Designing a minibinder for a sigma-70 region 4 protein

The chemical problem at this site is that its hydrophobic side chains lie scattered along a helical surface among arginines, histidines and acids. A binder has to cover the greasy patches while accommodating the charges beside them. The target is an RNA polymerase sigma-70 region 4 domain-containing protein from Eubacteriales, and the binder is a helical miniprotein of 63 residues. Every structure and binding outcome here comes from computation rather than experiment.

Target sequence: MKRSTIKKAMENLRAARTQVDSIERSIQNIHSGYAKDSVKASSPNFPYTEHTVVVEGYTEGEHQRALADLEIKREHWMHQVRIAERVLNRVEPEMQDILRRYYENGQTMEEIGEALGYTKGRISQKIKVFFSESKD

Starting binder: SEAELMAELQKEYALRMKKLVPHLSRKYGVPEEELRERVRESMRSIAATYGLDYAGFAPHFEQ

Computed backbone of the complex, before any changes:
């Protein structure tokens, strides 16, 4: 897998998990019979979950359509997560921990170094070397 | 590899079209073709993210 592809998957992992959480909240709001706070209806790429489907007391068919749409969007972002997980599962355990902390959990290199016993510079070097070696 | 990622996308596309779309159509009473179009949008977006040719796998699963 090309270096740029692996890096894209890792950088997208946190965003994809955030979208899954947002979609799950939107589904629960529809099941509770209320979801009025959406102010945006679309996104430039794939529909992000930055908007909530507005449910006002329209027909049950309109609620069911919104739920079906949200379940497909959830599968979209879960697939993105699975791609990143495939990449991570092939990585040695220490490096996998570093990548998850940095890309998935949003930790700084300094925080990672404190947790694992390395300097910030050493963490930076490990990440840089990893992505250089993953080409071809 | 790019080939492994393409194969993964082809497998997921087929699974969603064969299993997920009919399931959600029955569960929510939404026409299958409408749900199929949503799946196509999803796969186009993922292919674009990774620089893959959507046309290279989508026609294999249009049934």
């Amino acid at each position: 897998m090309k270096r740029s592809t692996i890096k894209k998957a890792m950088e997208n992992l946190r965003a994809a998990r955030t979208q899954v959480d947002s979609i799950e909240r939107s589904i629960q709001n529809i099941h509770s019979g209320y979801a009025k706070d959406s102010v945006k209806a679309s996104s430039p790429n794939f529909p992000y979950t930055e908007h909530t489907v507005v449910v006002e007391g329209y027909t049950e068919g309109e609620h069911q359509r919104a739920l079906a749409d949200l379940e497909i969007k959830r599968e979209h972002w879960m697939h993105q997560v699975r791609i990143a997980e495939r990449v991570l599962n092939r990585v040695e355990p220490e490096m996998q921990d570093i990548l998850r902390r940095y890309y998935e959990n949003g930790q700084t290199m300094e925080e990672i170094g404190e947790a694992l016993g390395y300097t910030k510079g050493r963490i930076s070097q490990k990440i840089k070397v990893f992505f250089s070696e993953s080409k071809d | 590899s790019e080939a492994e990622l393409m194969a993964e996308l082809q497998k997921e596309y087929a699974l969603r079209m064969k299993k997920l779309v009919p399931h959600l159509s029955r569960k929510y009473g939404v026409p299958e073709e409408e749900l199929r179009e949503r799946v196509r949008e999803s796969m186009r977006s993922i292919a674009a993210t990774y620089g893959l040719d959507y046309a290279g796998f989508a026609p294999h699963f249009e049934q």

Each design changes the baseline, meaning the best binder so far.

The first change is R16T, in the binder's first helix. Arg16 lies against the target's Glu75 and His79 and hydrogen bonds to both, but it is also near the target's positive Arg82. If tested, R16T should come out ahead of the starting binder. Threonine keeps a hydrogen bond to His79, and relief of charge repulsion may contribute in this setting. R16T joins the baseline.

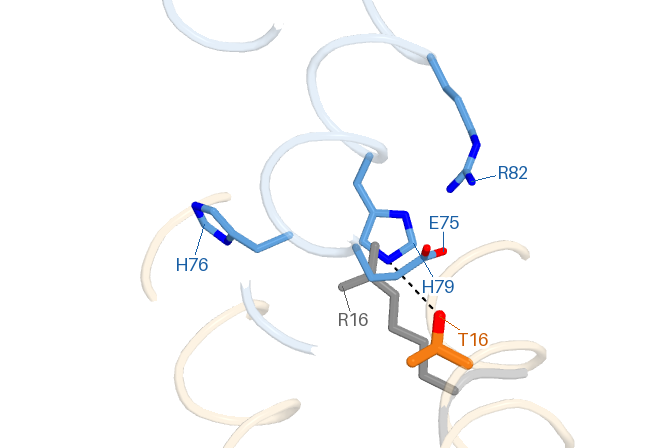
R16T beside target Glu75, His76, His79 and Arg82, with the old side chain gray, the new one orange and target residues blue. Throughout, dashed lines are the polar contacts of just the one model drawn; the text follows the consensus of the predictions, so the two can differ.

Next is E2D, near the binder's N-terminus, where Glu2 rests on the target's Thr5. This variant should bind about as well as the baseline. Aspartate keeps the contact and adds a hydrogen bond to the Thr5 backbone, apparently to little effect, so Glu2 stays.

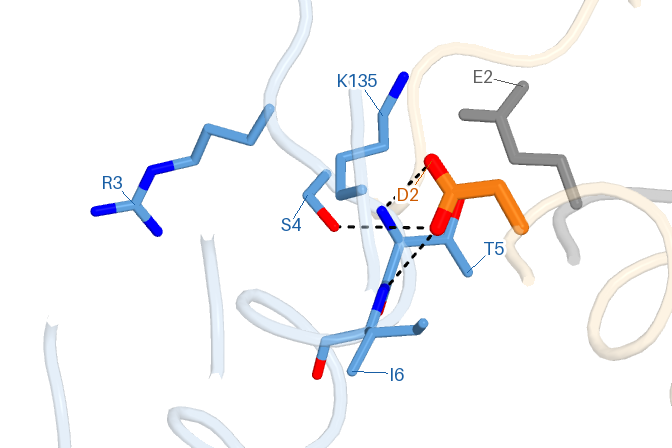
E2D with target Arg3, Ser4, Thr5 and Ile6.

E8W and Y28E come together. Binder Glu8 forms a salt bridge with target Arg86, while binder Tyr28 covers target Gln64, Leu67, Ala68 and Glu71, hydrogen bonding to the last. One would expect this variant to bind more weakly than the baseline. Trp8 spreads over target Arg82, Ile83 and Arg86 without the salt bridge, and Glu28 loses Glu71. Either lost polar contact could be responsible, and neither change is kept.

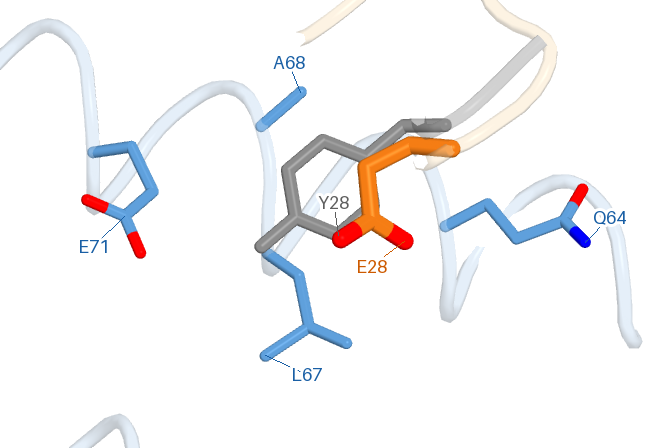
Y28E with target Gln64, Leu67, Ala68 and Glu71.

S45A alters a serine in the second helix that only grazes the target's His76. In a test it should finish level with the baseline. Alanine is just as peripheral, suggesting that the hydroxyl does little for binding. The baseline stands.

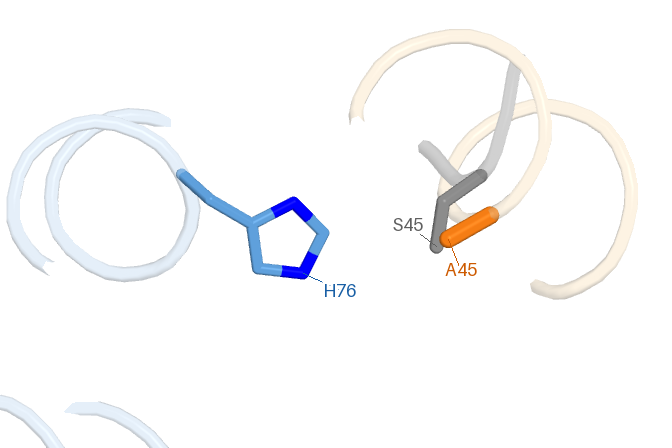
S45A beside target His76.

T16V replaces the threonine that hydrogen bonds to the target's His79 with a nonpolar residue of similar shape. It should bind about as tightly as the baseline. Valine gives up the bond and leans on target Glu75, so the earlier gain probably owed more to removing arginine than to adding a hydroxyl. Thr16 is retained.

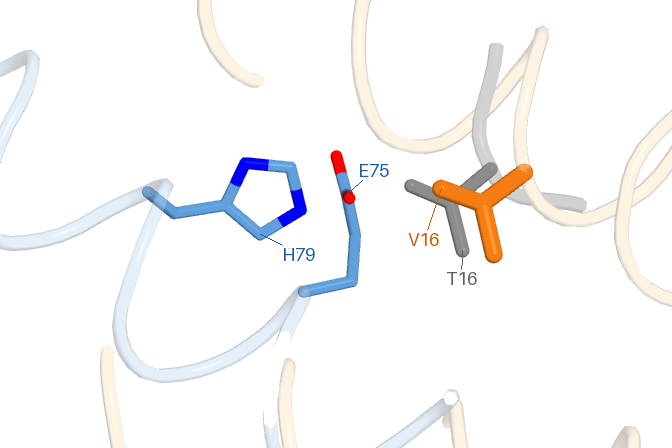
T16V with target Glu75 and His79.

E34K reverses the charge of a second-helix residue paired with the target's Arg65. One would expect roughly unchanged binding. Lys34 now faces a like charge, but binder Val30 gains contact with Arg65 and binder Glu12 pairs with target Arg82. These may compensate, or the original bridge may be worth little. Glu34 stays.

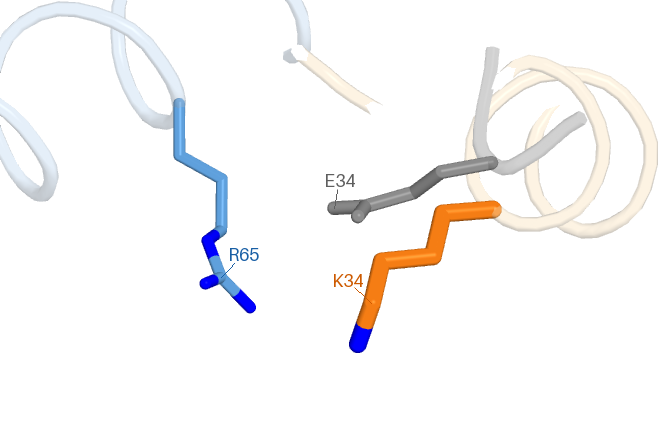
E34K beside target Arg65.

E8F and I46R change the partner of target Arg86 and a second-helix isoleucine lying on target His76 and Gln80. If tested, the pair should fall behind the baseline. Phe8 covers the same residues as tryptophan did, and Arg46 hydrogen bonds to His76 and Gln80. However, Arg86 loses its bridges to both binder Glu8 and Glu12. That is a plausible cost, though Arg46 may share the blame, and both changes are dropped.

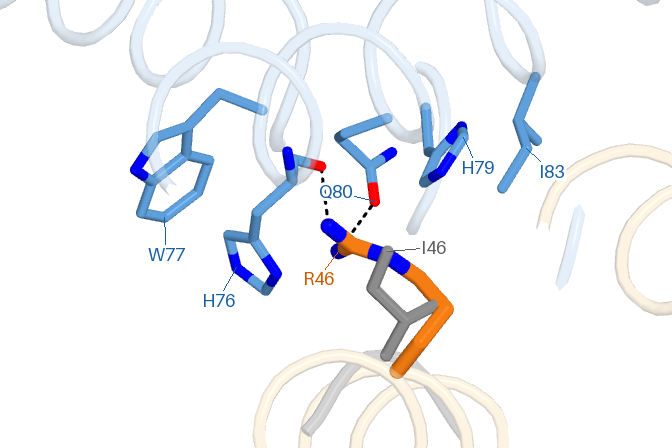
I46R with target His76, Trp77, His79, Gln80 and Ile83.

L20P and S42H alter one position in each helix. Binder Leu20 touches target Glu75, and binder Ser42 hydrogen bonds to target His76. This variant should bind far less tightly than the baseline. Pro20 still reaches Glu75, while His42 meets target Ile72 and His76 without the hydrogen bond. Proline lacks the backbone NH that a helix needs, making it a likely culprit, although the bulkier histidine could also hurt.

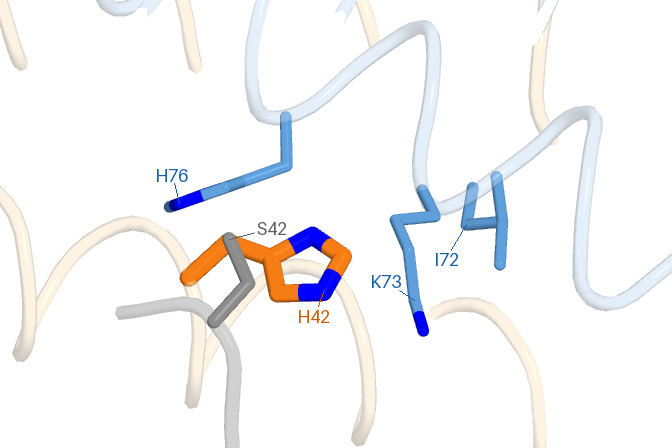
S42H with target Ile72, Lys73 and His76.

L20F puts an aromatic ring in place of that same leucine beside target Glu75. One would expect it to bind about as tightly as the baseline. Phenylalanine also reaches target Glu71, but a larger hydrophobe probably earns little against acidic neighbors. Leu20 remains.

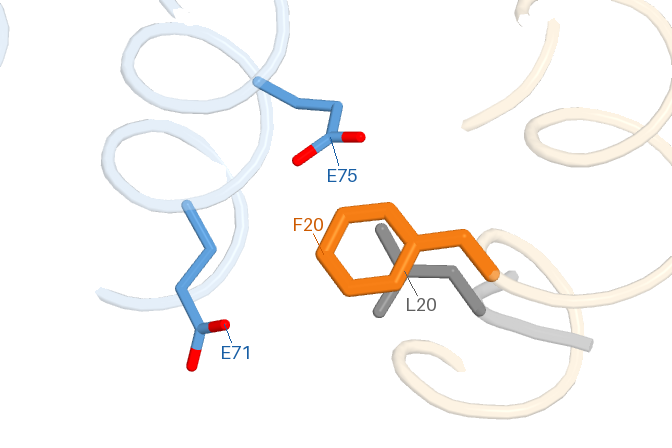
L20F with target Glu71 and Glu75.

The next design combines E8D, L20F, Y28W and S42G. The original residues respectively pair with target Arg86, touch Glu75, and hydrogen bond to Glu71 and His76. In a test it should trail the baseline. Asp8 switches its salt bridge to target Arg90, Phe20 stays on Glu75, and Trp28 and Gly42 both lose their hydrogen bonds. Glycine may also loosen the helix. Since L20F alone is neutral, suspicion falls on the other three.

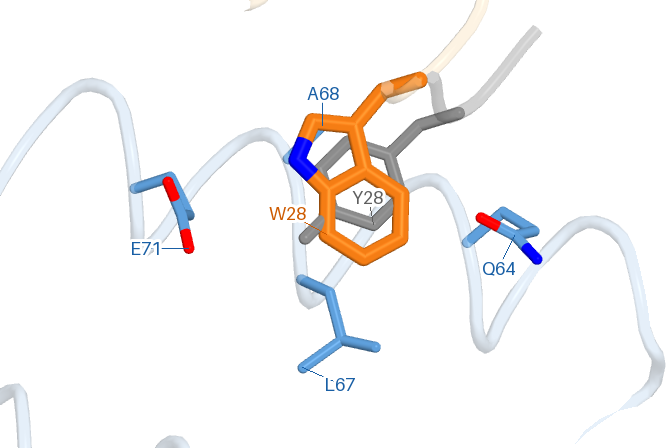
Y28W with target Gln64, Leu67, Ala68 and Glu71.

V30A and S45M involve a loop valine that brushes target Arg65 and Ala68, and the serine at the edge of target His76. The variant should bind about as well as the baseline. Ala30 remains marginal, Met45 settles against His76, and binder Glu4 loses its bridge to target Arg90. Any gains and losses seem to cancel, and the baseline is unchanged.

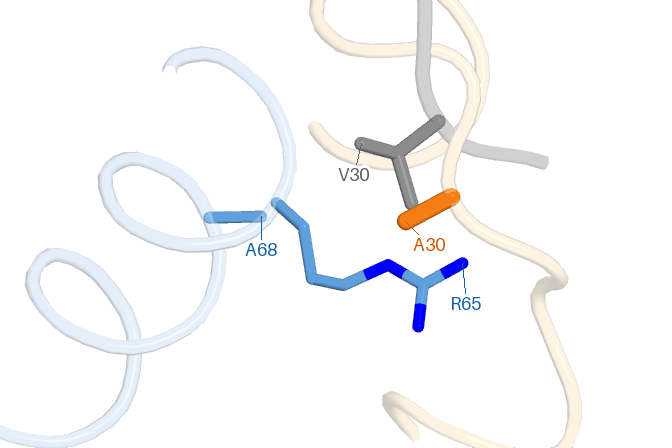
V30A with target Arg65 and Ala68.

E4Q and I46E remove one acid and introduce another. Binder Glu4 pairs with target Arg90, and binder Ile46 sits on target His76 and Gln80. One would expect this variant to bind more tightly than the baseline. Gln4 makes no lasting contact, but Glu46 hydrogen bonds to target His79 and Gln80 and touches Ile83. Binder Glu2 also engages target Met1 and Lys2. The new hydrogen bonds may help, but the two changes cannot be separated. Both enter the baseline.

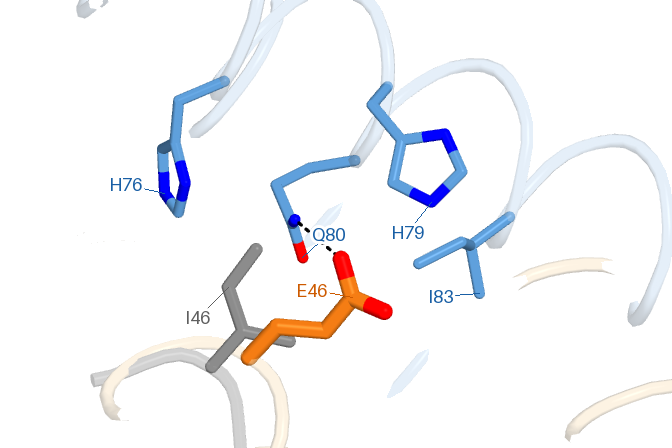
I46E with target His76, His79, Gln80 and Ile83.

L9Y, E12R, E34Q and L35V follow. Binder Leu9 nestles among target His79, Ile83 and Arg86. The binder's Glu12 and Glu34 pair with target Arg86 and Arg65, and its Leu35 touches target Ile72. If tested, this design should land far behind the baseline. No reliable bound arrangement emerges, so there are no new contacts to interpret. Crowding by Tyr9 and repulsion between Arg12 and the target's arginines are reasonable guesses.

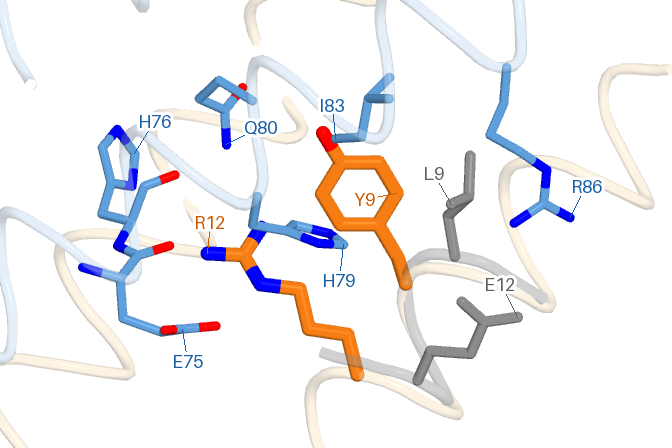
L9Y and E12R laid onto the baseline's pose, near target Glu75, His79, Ile83 and Arg86.

Another design combines M6F, T16R, E46I and Y50F. Binder Met6 skims target Ile83 and Val87, Thr16 now touches target Glu75, and Glu46 bonds to target His79 and Gln80. Binder Tyr50 lies on target Lys8, Ala9 and Ile83 and hydrogen bonds to Asn12. This variant should bind more tightly than the baseline.

Both new phenylalanines contact target Thr5 and Ile83, with Phe50 also covering Lys8, Ala9 and Gln80. Ile46 rests on target His76 and His79, and Arg16 is back beside target Arg82. Better burial around Ile83 plausibly outweighs any cost of the two reversions, though no change is isolated. All four are carried forward, so neither Thr16 nor Glu46 appears essential.

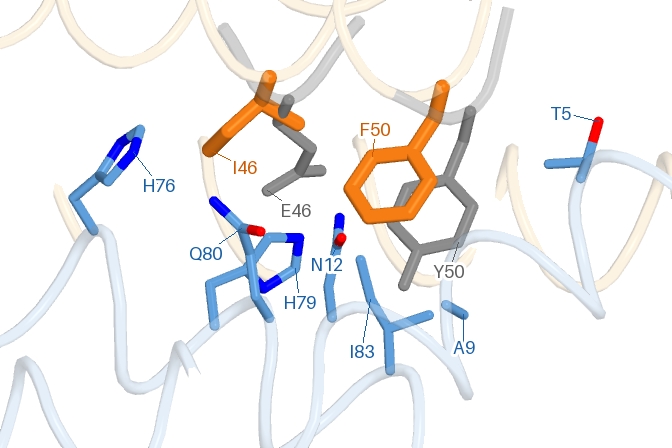
Y50F and E46I with target Thr5, Ala9, Asn12, His76, His79, Gln80 and Ile83.

E12G removes a first-helix side chain that forms a salt bridge with target Arg86. One would expect much weaker binding than the baseline. Glycine only just reaches target His79, and binder Leu5 slips from target Arg86 and Arg90 onto Ile83. The lost charge pair and glycine's poor helix propensity probably both matter. Glu12 stays.

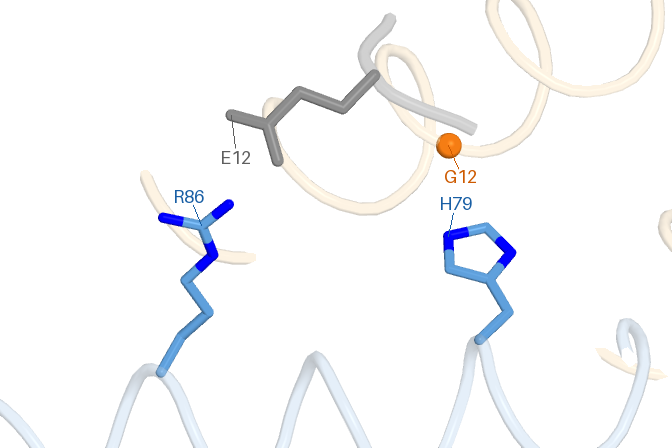
E12G with target His79 and Arg86.

E2I replaces the glutamate that now rests against the target's Ile6. The variant should match the baseline in binding. Isoleucine makes the same contact, suggesting that this terminal position cares little about charge. The change is not adopted.

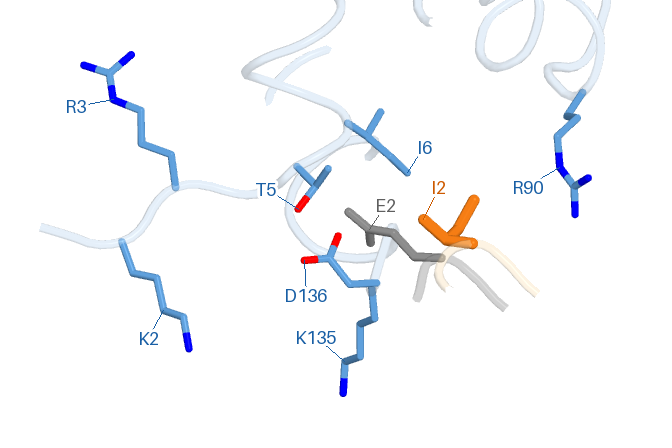
E2I with target Lys2, Arg3, Thr5 and Ile6.

E2D, F6K, V39Y and S42Y span both helices. Binder Glu2 touches target Ile6, Phe6 covers target Thr5 and Ile83, Val39 meets target Ile72, and Ser42 bonds to target His76. If tested, the combination should come out far behind the baseline. Asp2 shifts to target Lys2 and Thr5, Lys6 loses Ile83, and both tyrosines contact Ile72, with the His76 hydrogen bond gone. Lost hydrophobic cover and extra bulk between the helices are likely causes, since E2D alone was neutral on an earlier baseline.

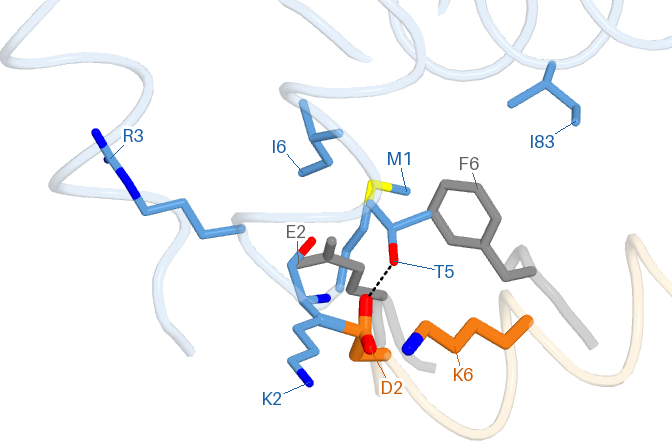
E2D and F6K with target Lys2, Thr5, Ile6 and Ile83.

The best design overall is the one made by M6F, T16R, E46I and Y50F, and it is predicted to bind far better than the starting binder. Because positions 16 and 46 have reverted, its net changes are just E4Q, M6F and Y50F.

Final binder: SEAQLFAELQKEYALRMKKLVPHLSRKYGVPEEELRERVRESMRSIAATFGLDYAGFAPHFEQ

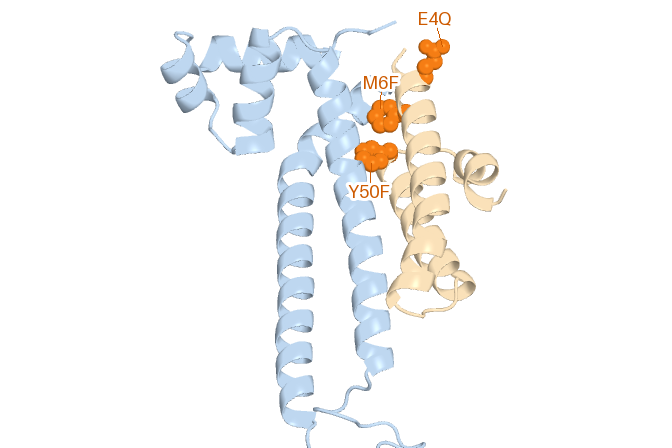
The final complex, with the target pale blue, the binder pale orange and side chains that differ from the start as orange spheres.

For this target, the predictions favor hydrophobic cover around its Thr5, His79 and Ile83, supplied by binder Phe6, Leu9, Ile46 and Phe50. Binder Tyr13 continues the interface over target Glu75 and His76, and binder Met17, Leu24, Leu35 and Val39 surround target Ile72. Among polar residues, the clearest preference is for glutamate at binder position 12, facing target Arg86. Binder Glu8, Tyr28 and a small hydrogen-bonding Ser42 also look worth keeping, although that evidence comes from combined changes.

Binder positions 2, 30, 34 and 45 tolerate the substitutions seen in the neutral designs, and position 20 accepts leucine or phenylalanine. The choices at 16 and 46 may depend on their surroundings. The predictions lean against proline or glycine within the contacting helices, bulky residues at 42, and positive charge at 6 or 12.